Designing a minibinder for a hemerythrin domain protein from Hydrogenophaga

How does a small protein hold on to a surface crowded with charge? The site here, on a hemerythrin domain-containing protein from an unclassified Hydrogenophaga, is mostly helical, with acids and arginines scattered among nonpolar side chains. A binder has to cover the greasy spots without stripping water from charged groups and leaving them unpaired.

The target sequence: MDNIYEALRESHETQRTLCRRLVRTKPEDPRAQEIFKELRIELAAHAAAEERYLYAQILFDDMGLDSSRHALHEHHEIDECVEALEEARNKPEAWPALAKKLSHEVHHHLREEERKFFQLSGKILSDRQKVSLASQYRSDLDRMREVVA

The starting design, a minibinder of 71 residues: SREKLLEIAEFLIARIERYGMPDFVAKLEELKKKVENSDDDDLDELRAAVRQVLEDFLANLVKREAERFRR

Every structure and binding effect described here is predicted by computer, and none has been measured.

The binder meets the target with its first and third helices. Each mutant is built on the best design so far, called the template, and compared with it. Changes are always to the binder, and the target's residues are labelled as such.

1. E7A with V62I is predicted to be harmful. In the template, E7 on helix 1 lies against target L65, and V62 on helix 3 against target M144. Alanine shortens the first side chain and isoleucine enlarges the second, but the mutant has no reliable pose to show which matters.

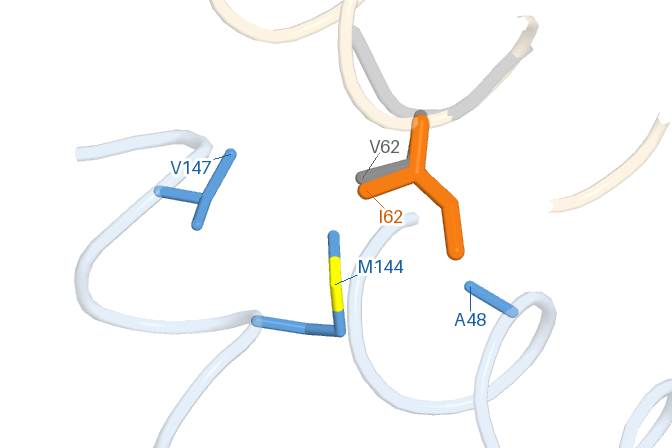
V62I laid onto the template's pose near target A48, M144 and V147, with the old side chain gray, the new one orange and target residues blue, as in all the close-ups. Each close-up shows one of several predicted models, with close polar atoms joined by dashes; the description keeps to bonds found in a majority of the models.

2. R51F with A66Y underperforms in silico. Both sit on helix 3, where R51 rests on target Q57 and F60, and A66 on target V147. A tyrosine may be too large for the space alanine occupies, though without a dependable model of the complex this remains a guess.

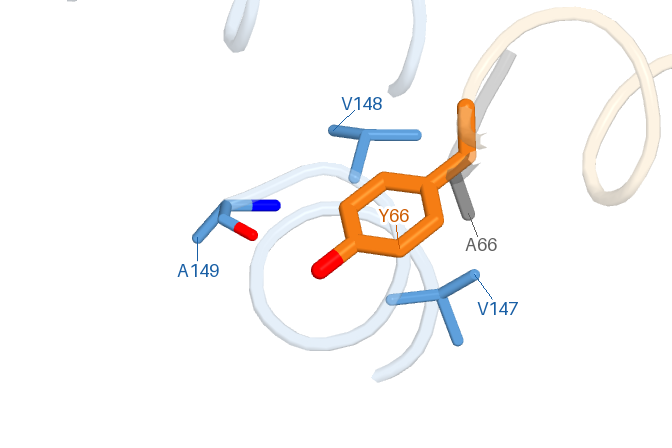
A66Y laid onto the template's pose, beside target V147, V148 and A149.

3. Y19L with F69R is predicted to be damaging. Y19 only grazes target H76 and D79, while F69, near the end of helix 3, lies on target R40, A44 and V148. No clear binding mode emerges. Arginine may be a poor substitute there, bringing positive charge close to target R40.

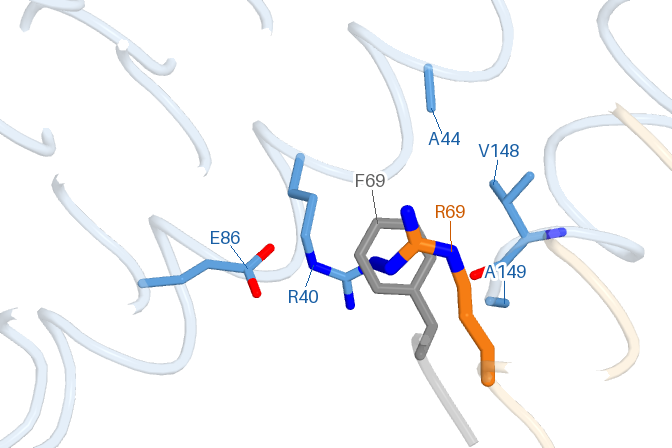
F69R with target R40, A44, E86 and V148.

4. A59E with K63I outperforms the template in silico by a wide margin. A59, on helix 3, hardly reaches target R52, whereas E59 forms salt bridges with both target R52 and R143. Position 63 goes from no steady contact to a light brush with target V147. Elsewhere, R68 pairs with target E83, and R47 loses its hydrogen bond to the backbone of target F60. An acid between two arginines is the likelier source of the gain, though neither change is tested alone. Both enter the template.

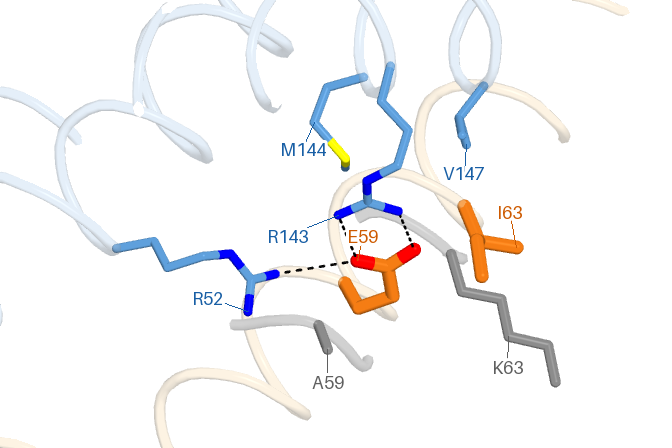
A59E and K63I with target R52, R143, M144 and V147.

5. R51F with E59W is predicted to be harmful. F51 keeps the arginine's contact with target F60 and adds target A56. W59 settles on target M144, and F69 picks up target I41, but the salt bridges to target R52 and R143 are gone. The extra nonpolar contact apparently does not repay that loss.

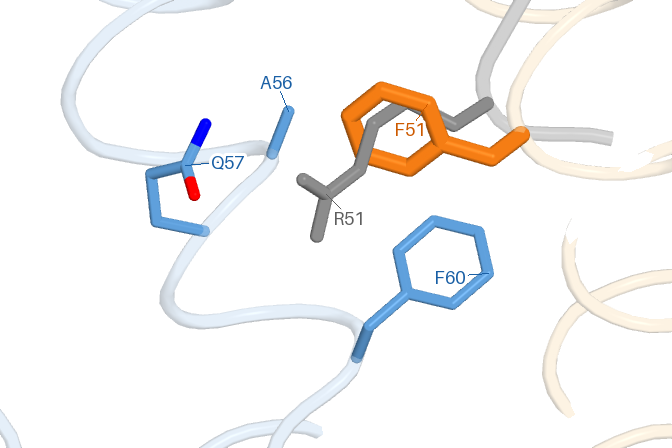
R51F with target A56, Q57 and F60.

6. R68Y with R70G is predicted to be strongly advantageous. At the end of helix 3, R68 gives up its salt bridge with target E83, and Y68 instead lies against target E86 and hydrogen-bonds to target E87. Tyrosine can cover a glutamate's carbon chain while offering a hydroxyl to a nearby carboxylate, which may suit this acidic stretch. Position 70 has no steady contact before or after, so contacts cannot reveal its share. R51 also gains target A56 and F69 gains target V82, although E65 comes close to the like charge of target D79. This mutant becomes the template.

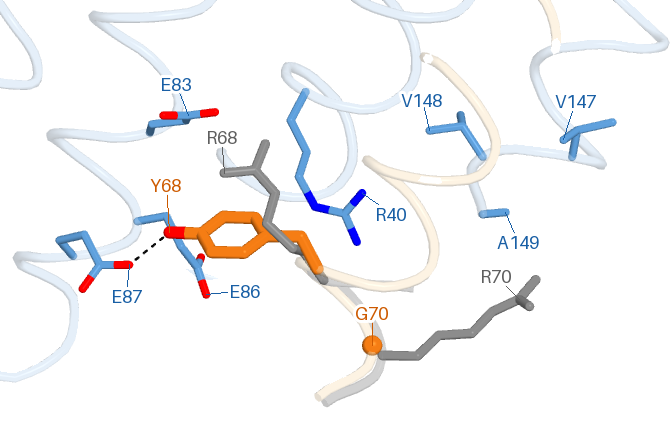
R68Y and R70G with target R40, E83, E86, E87 and V148.

7. The pair F11V and F69A underperforms in silico. F11, on helix 1, spans target L59, R69 and L72, and valine no longer reaches L72. F69 covers target R40, V82 and E86, while alanine merely skims target K37 and V148. Y68 also loses its hydrogen bond. New contacts, including a salt bridge from E65 to target R40, seem not to make up for removing both rings.

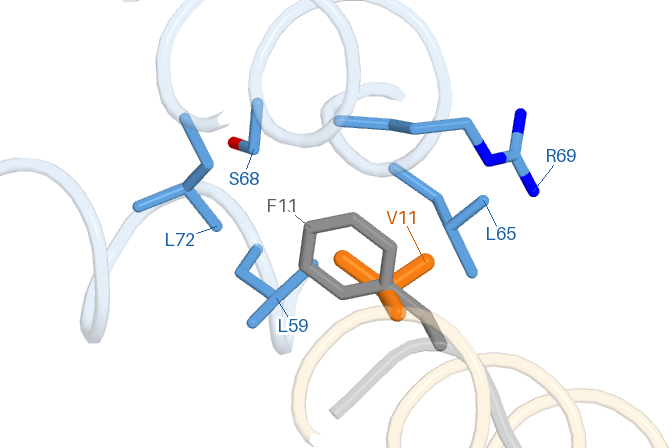
F11V with target L59, L65, R69 and L72.

8. V62P with F69R is predicted to be severely damaging. V62 now sits on target M144, V147 and V148, and a proline there would probably disrupt helix 3, since it lacks a backbone NH. Arginine again displaces the ring beside target R40. Either could explain why the mutant finds no convincing pose.

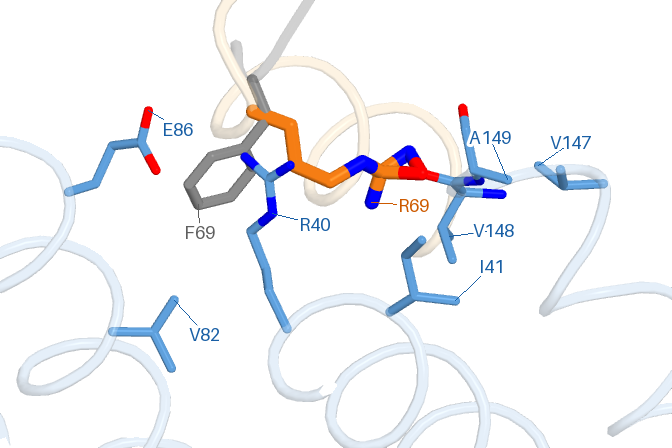
F69R with target R40, I41, V82 and E86.

9. Y19W with E59Q underperforms badly in silico. In this template Y19, on helix 1, lies on target H76 and D79 and hydrogen-bonds to the latter. Tryptophan is bulkier and has no hydroxyl, while glutamine lacks the charge E59 offers target R52 and R143. The pose is uncertain, but losing those polar partnerships is a plausible cause.

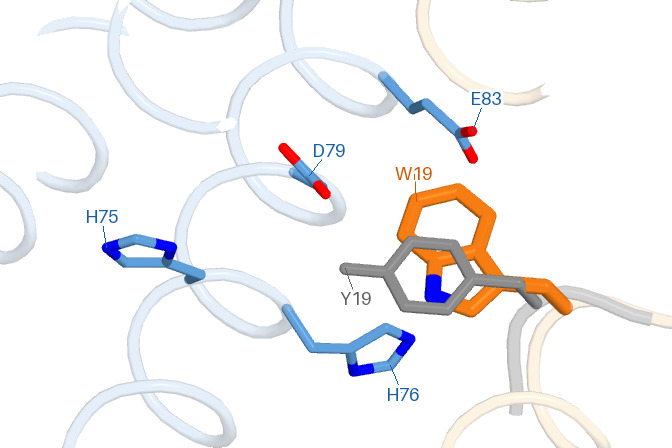
Y19W laid onto the template's pose, near target H75, H76, D79 and E83.

10. F11K with E55Q is predicted to be very harmful. Lysine puts a positive charge where F11 meets target L59, R69 and L72, and glutamine removes the salt bridge between E55, on helix 3, and target R52. With no trustworthy pose, chemistry is the only guide, and it argues against a cation among leucines and an arginine.

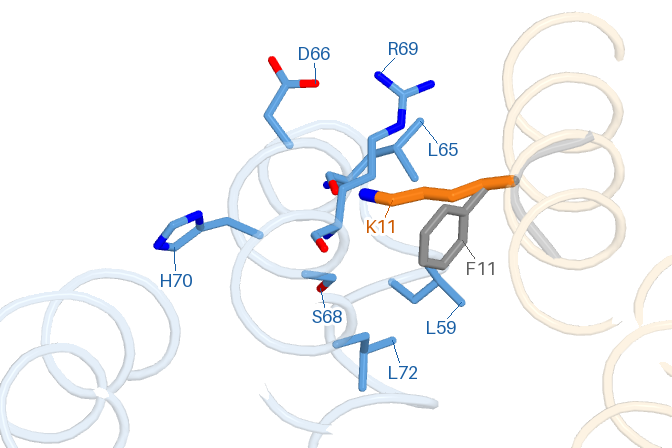
F11K laid onto the template's pose, near target L59, L65, R69 and L72.

11. K4A with F11N falls far short of the template in silico. Alanine trims away the side chain that touches target D62 from the start of helix 1. Asparagine is small and polar, probably a poor cover for the leucines beneath F11. The new contacts cannot be modelled with confidence.

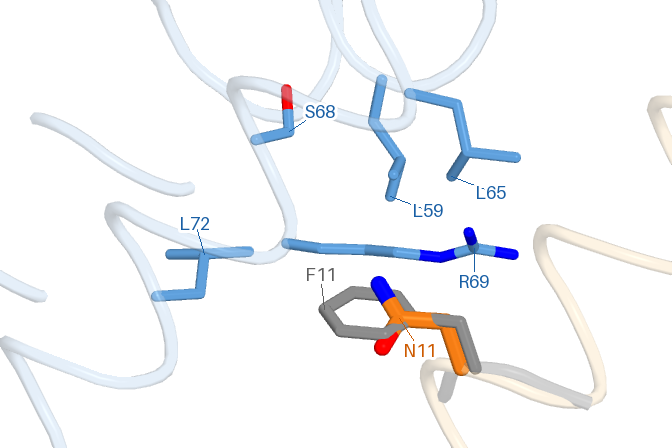
F11N laid onto the template's pose, near target L59, L65, R69 and L72.

12. E7D with E59D is predicted to be damaging. Each acid keeps its charge and loses a methylene. D7 only brushes target L65 and R69, where E7 lay firmly on L65. D59 still bridges target R52 and R143, and K4, R18 and E55 gain hydrogen bonds. The contacts explain little here, though looser packing at position 7 may contribute.

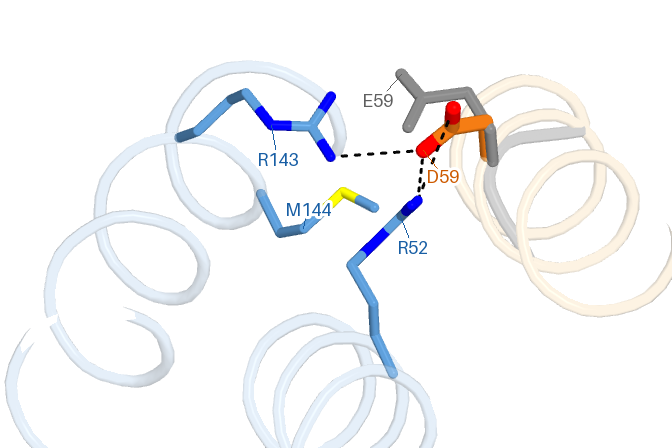
E59D with target R52, R143 and M144.

13. F11G with R15S is predicted to be highly damaging. These neighbours on helix 1 both touch target L72, and R15 also forms a salt bridge with target E51. No reliable pose remains, presumably because glycine and serine leave that patch bare, and glycine may weaken the helix too.

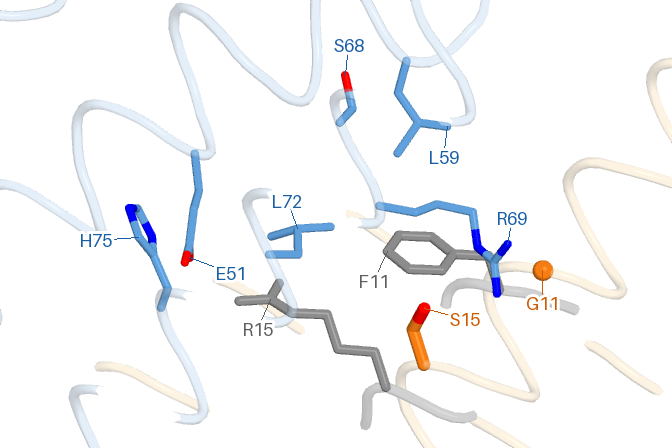
F11G and R15S with target E51, L59, R69 and L72.

14. A66P with F69V underperforms by a long way in silico. A66 rests on target V148 and F69 on target R40, V82 and E86, but neither replacement holds any steady contact. The binder shifts, pulling Y19 off target H76 and D79, and R47 off target F60, while R51 gains a hydrogen bond to target Q57. Proline may distort the helix just where valine shortens its reach.

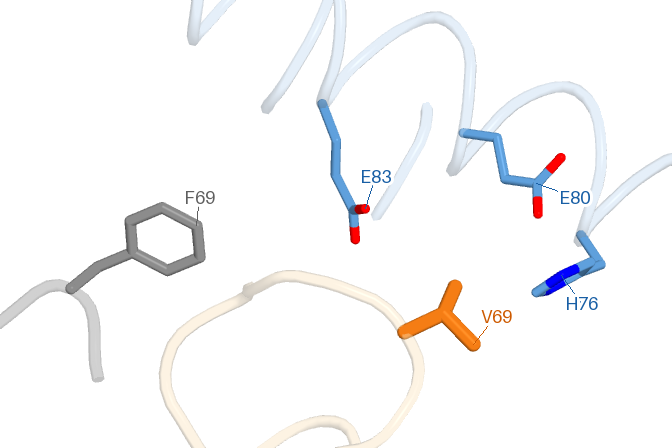
F69V with target H76, E80 and E83, the template laid onto the mutant's pose.

15. F11Y with F69K is predicted to be severely harmful. Tyrosine adds a hydroxyl to the ring lying on target L59, R69 and L72, and lysine replaces the ring next to target R40 with a positive charge. The complex is too uncertain to apportion blame.

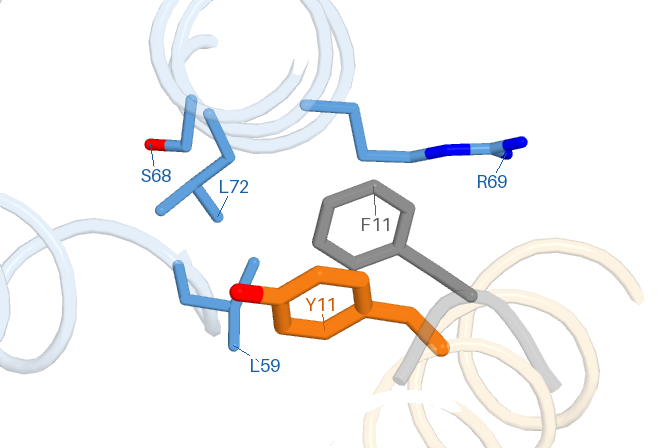
F11Y with target L59, S68, R69 and L72.

16. F11Y with L12F also underperforms heavily in silico. L12 lies at the fringe of the interface, just reaching target L59, and there is no credible pose once both residues grow. The hydroxyl at position 11, shared with the previous mutant, may be unwelcome among the leucines, but a larger residue 12 could also crowd the binder's own core.

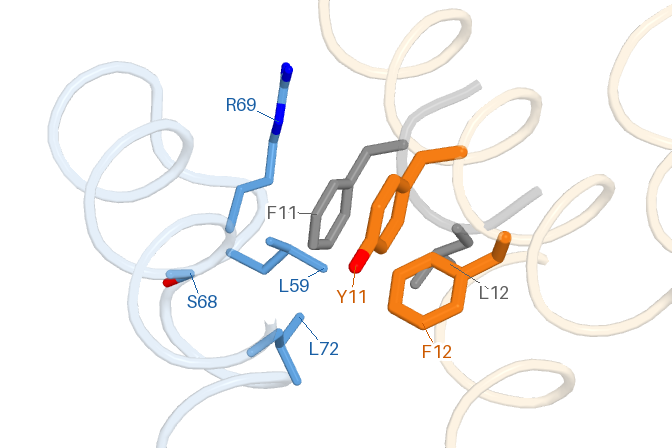
F11Y and L12F with target L59, S68, R69 and L72.

17. Y19V with F69Y is predicted to be harmful. Y69 keeps the phenylalanine's contacts with target R40, V82 and E86 and adds a hydrogen bond to the backbone of target E83. V19, however, loses hold of target H76 and D79, and R15 slips off target L72. The loss therefore seems more likely to come from position 19.

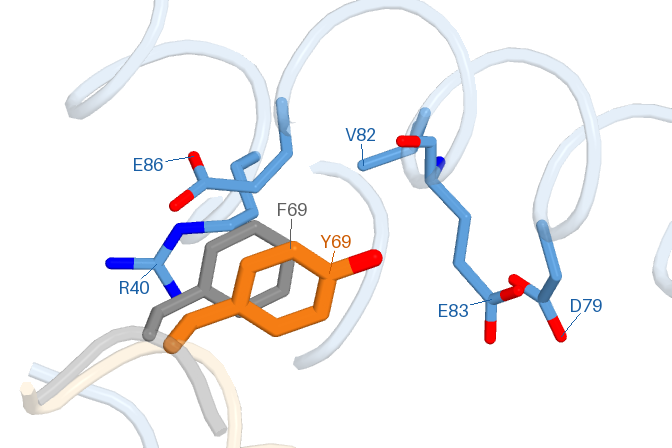
F69Y with target R40, V82, E83 and E86.

18. K4F with E55L is predicted to be helpful. K4 touches only target D62, whereas F4 spreads over target F60, D61, D62 and L65, plausibly extending the nonpolar patch under helix 1. L55 still lies against target R52 but gives up the salt bridge, perhaps affordably, since E59 pairs with that arginine. L12 settles onto target L59, while R51 loses target A56 and A66 loses target V148. The two changes cannot be weighed separately, and both are kept.

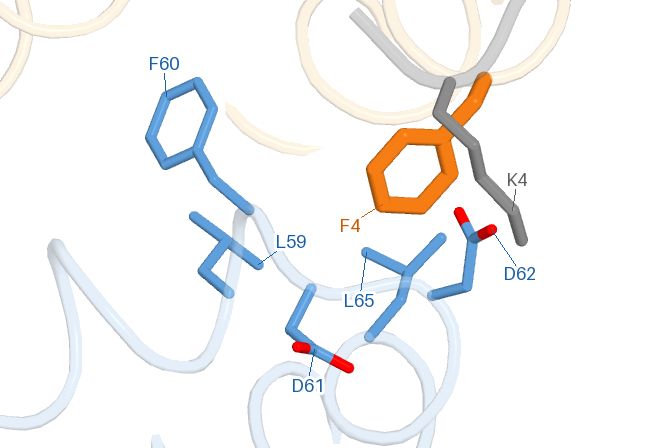
K4F with target L59, F60, D61, D62 and L65.

The best design overall is mutant 18, which carries K4F, E55L, A59E, K63I, R68Y and R70G. It far outperforms the starting design in silico, and its interface is predicted with confidence.

Its sequence: SREFLLEIAEFLIARIERYGMPDFVAKLEELKKKVENSDDDDLDELRAAVRQVLLDFLENLVIREAEYFGR

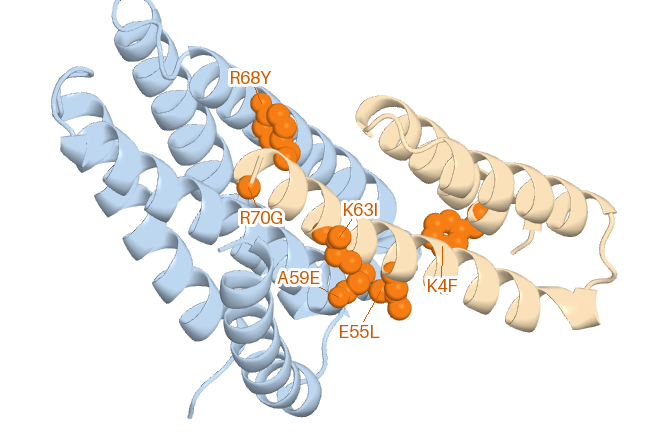
The final complex, with the target pale blue, the binder pale orange and the side chains that differ from the start shown as orange spheres.

What does this target want from a binder? The predictions favor nonpolar cover for the patch around target L59, F60, L65 and L72, supplied by F4, I8, F11 and L12 on helix 1, with V50 and L54 alongside on helix 3. Phenylalanine looks best at position 11, since every mutant that replaces it does worse, though always with a second change. Further along, V62 suits target M144, V147 and V148, and an aromatic ring at position 69 suits target R40, V82 and E86.

Around those patches, the predictions favor matched polar groups: glutamate at 59 for target R52 and R143, arginine at 15 for target E51, and glutamate at 7 for target L65 and R69. Tyrosines at 19 and 68 both pack against the surface and hydrogen-bond to its acids, target D79 and E87.

They disfavor designs with proline in helix 3, small or polar residues at 11, small or positively charged residues at 69, or a lost charge at 59 or tyrosine at 19. Because the changes come in pairs, each of these preferences is an inference from the pattern as a whole.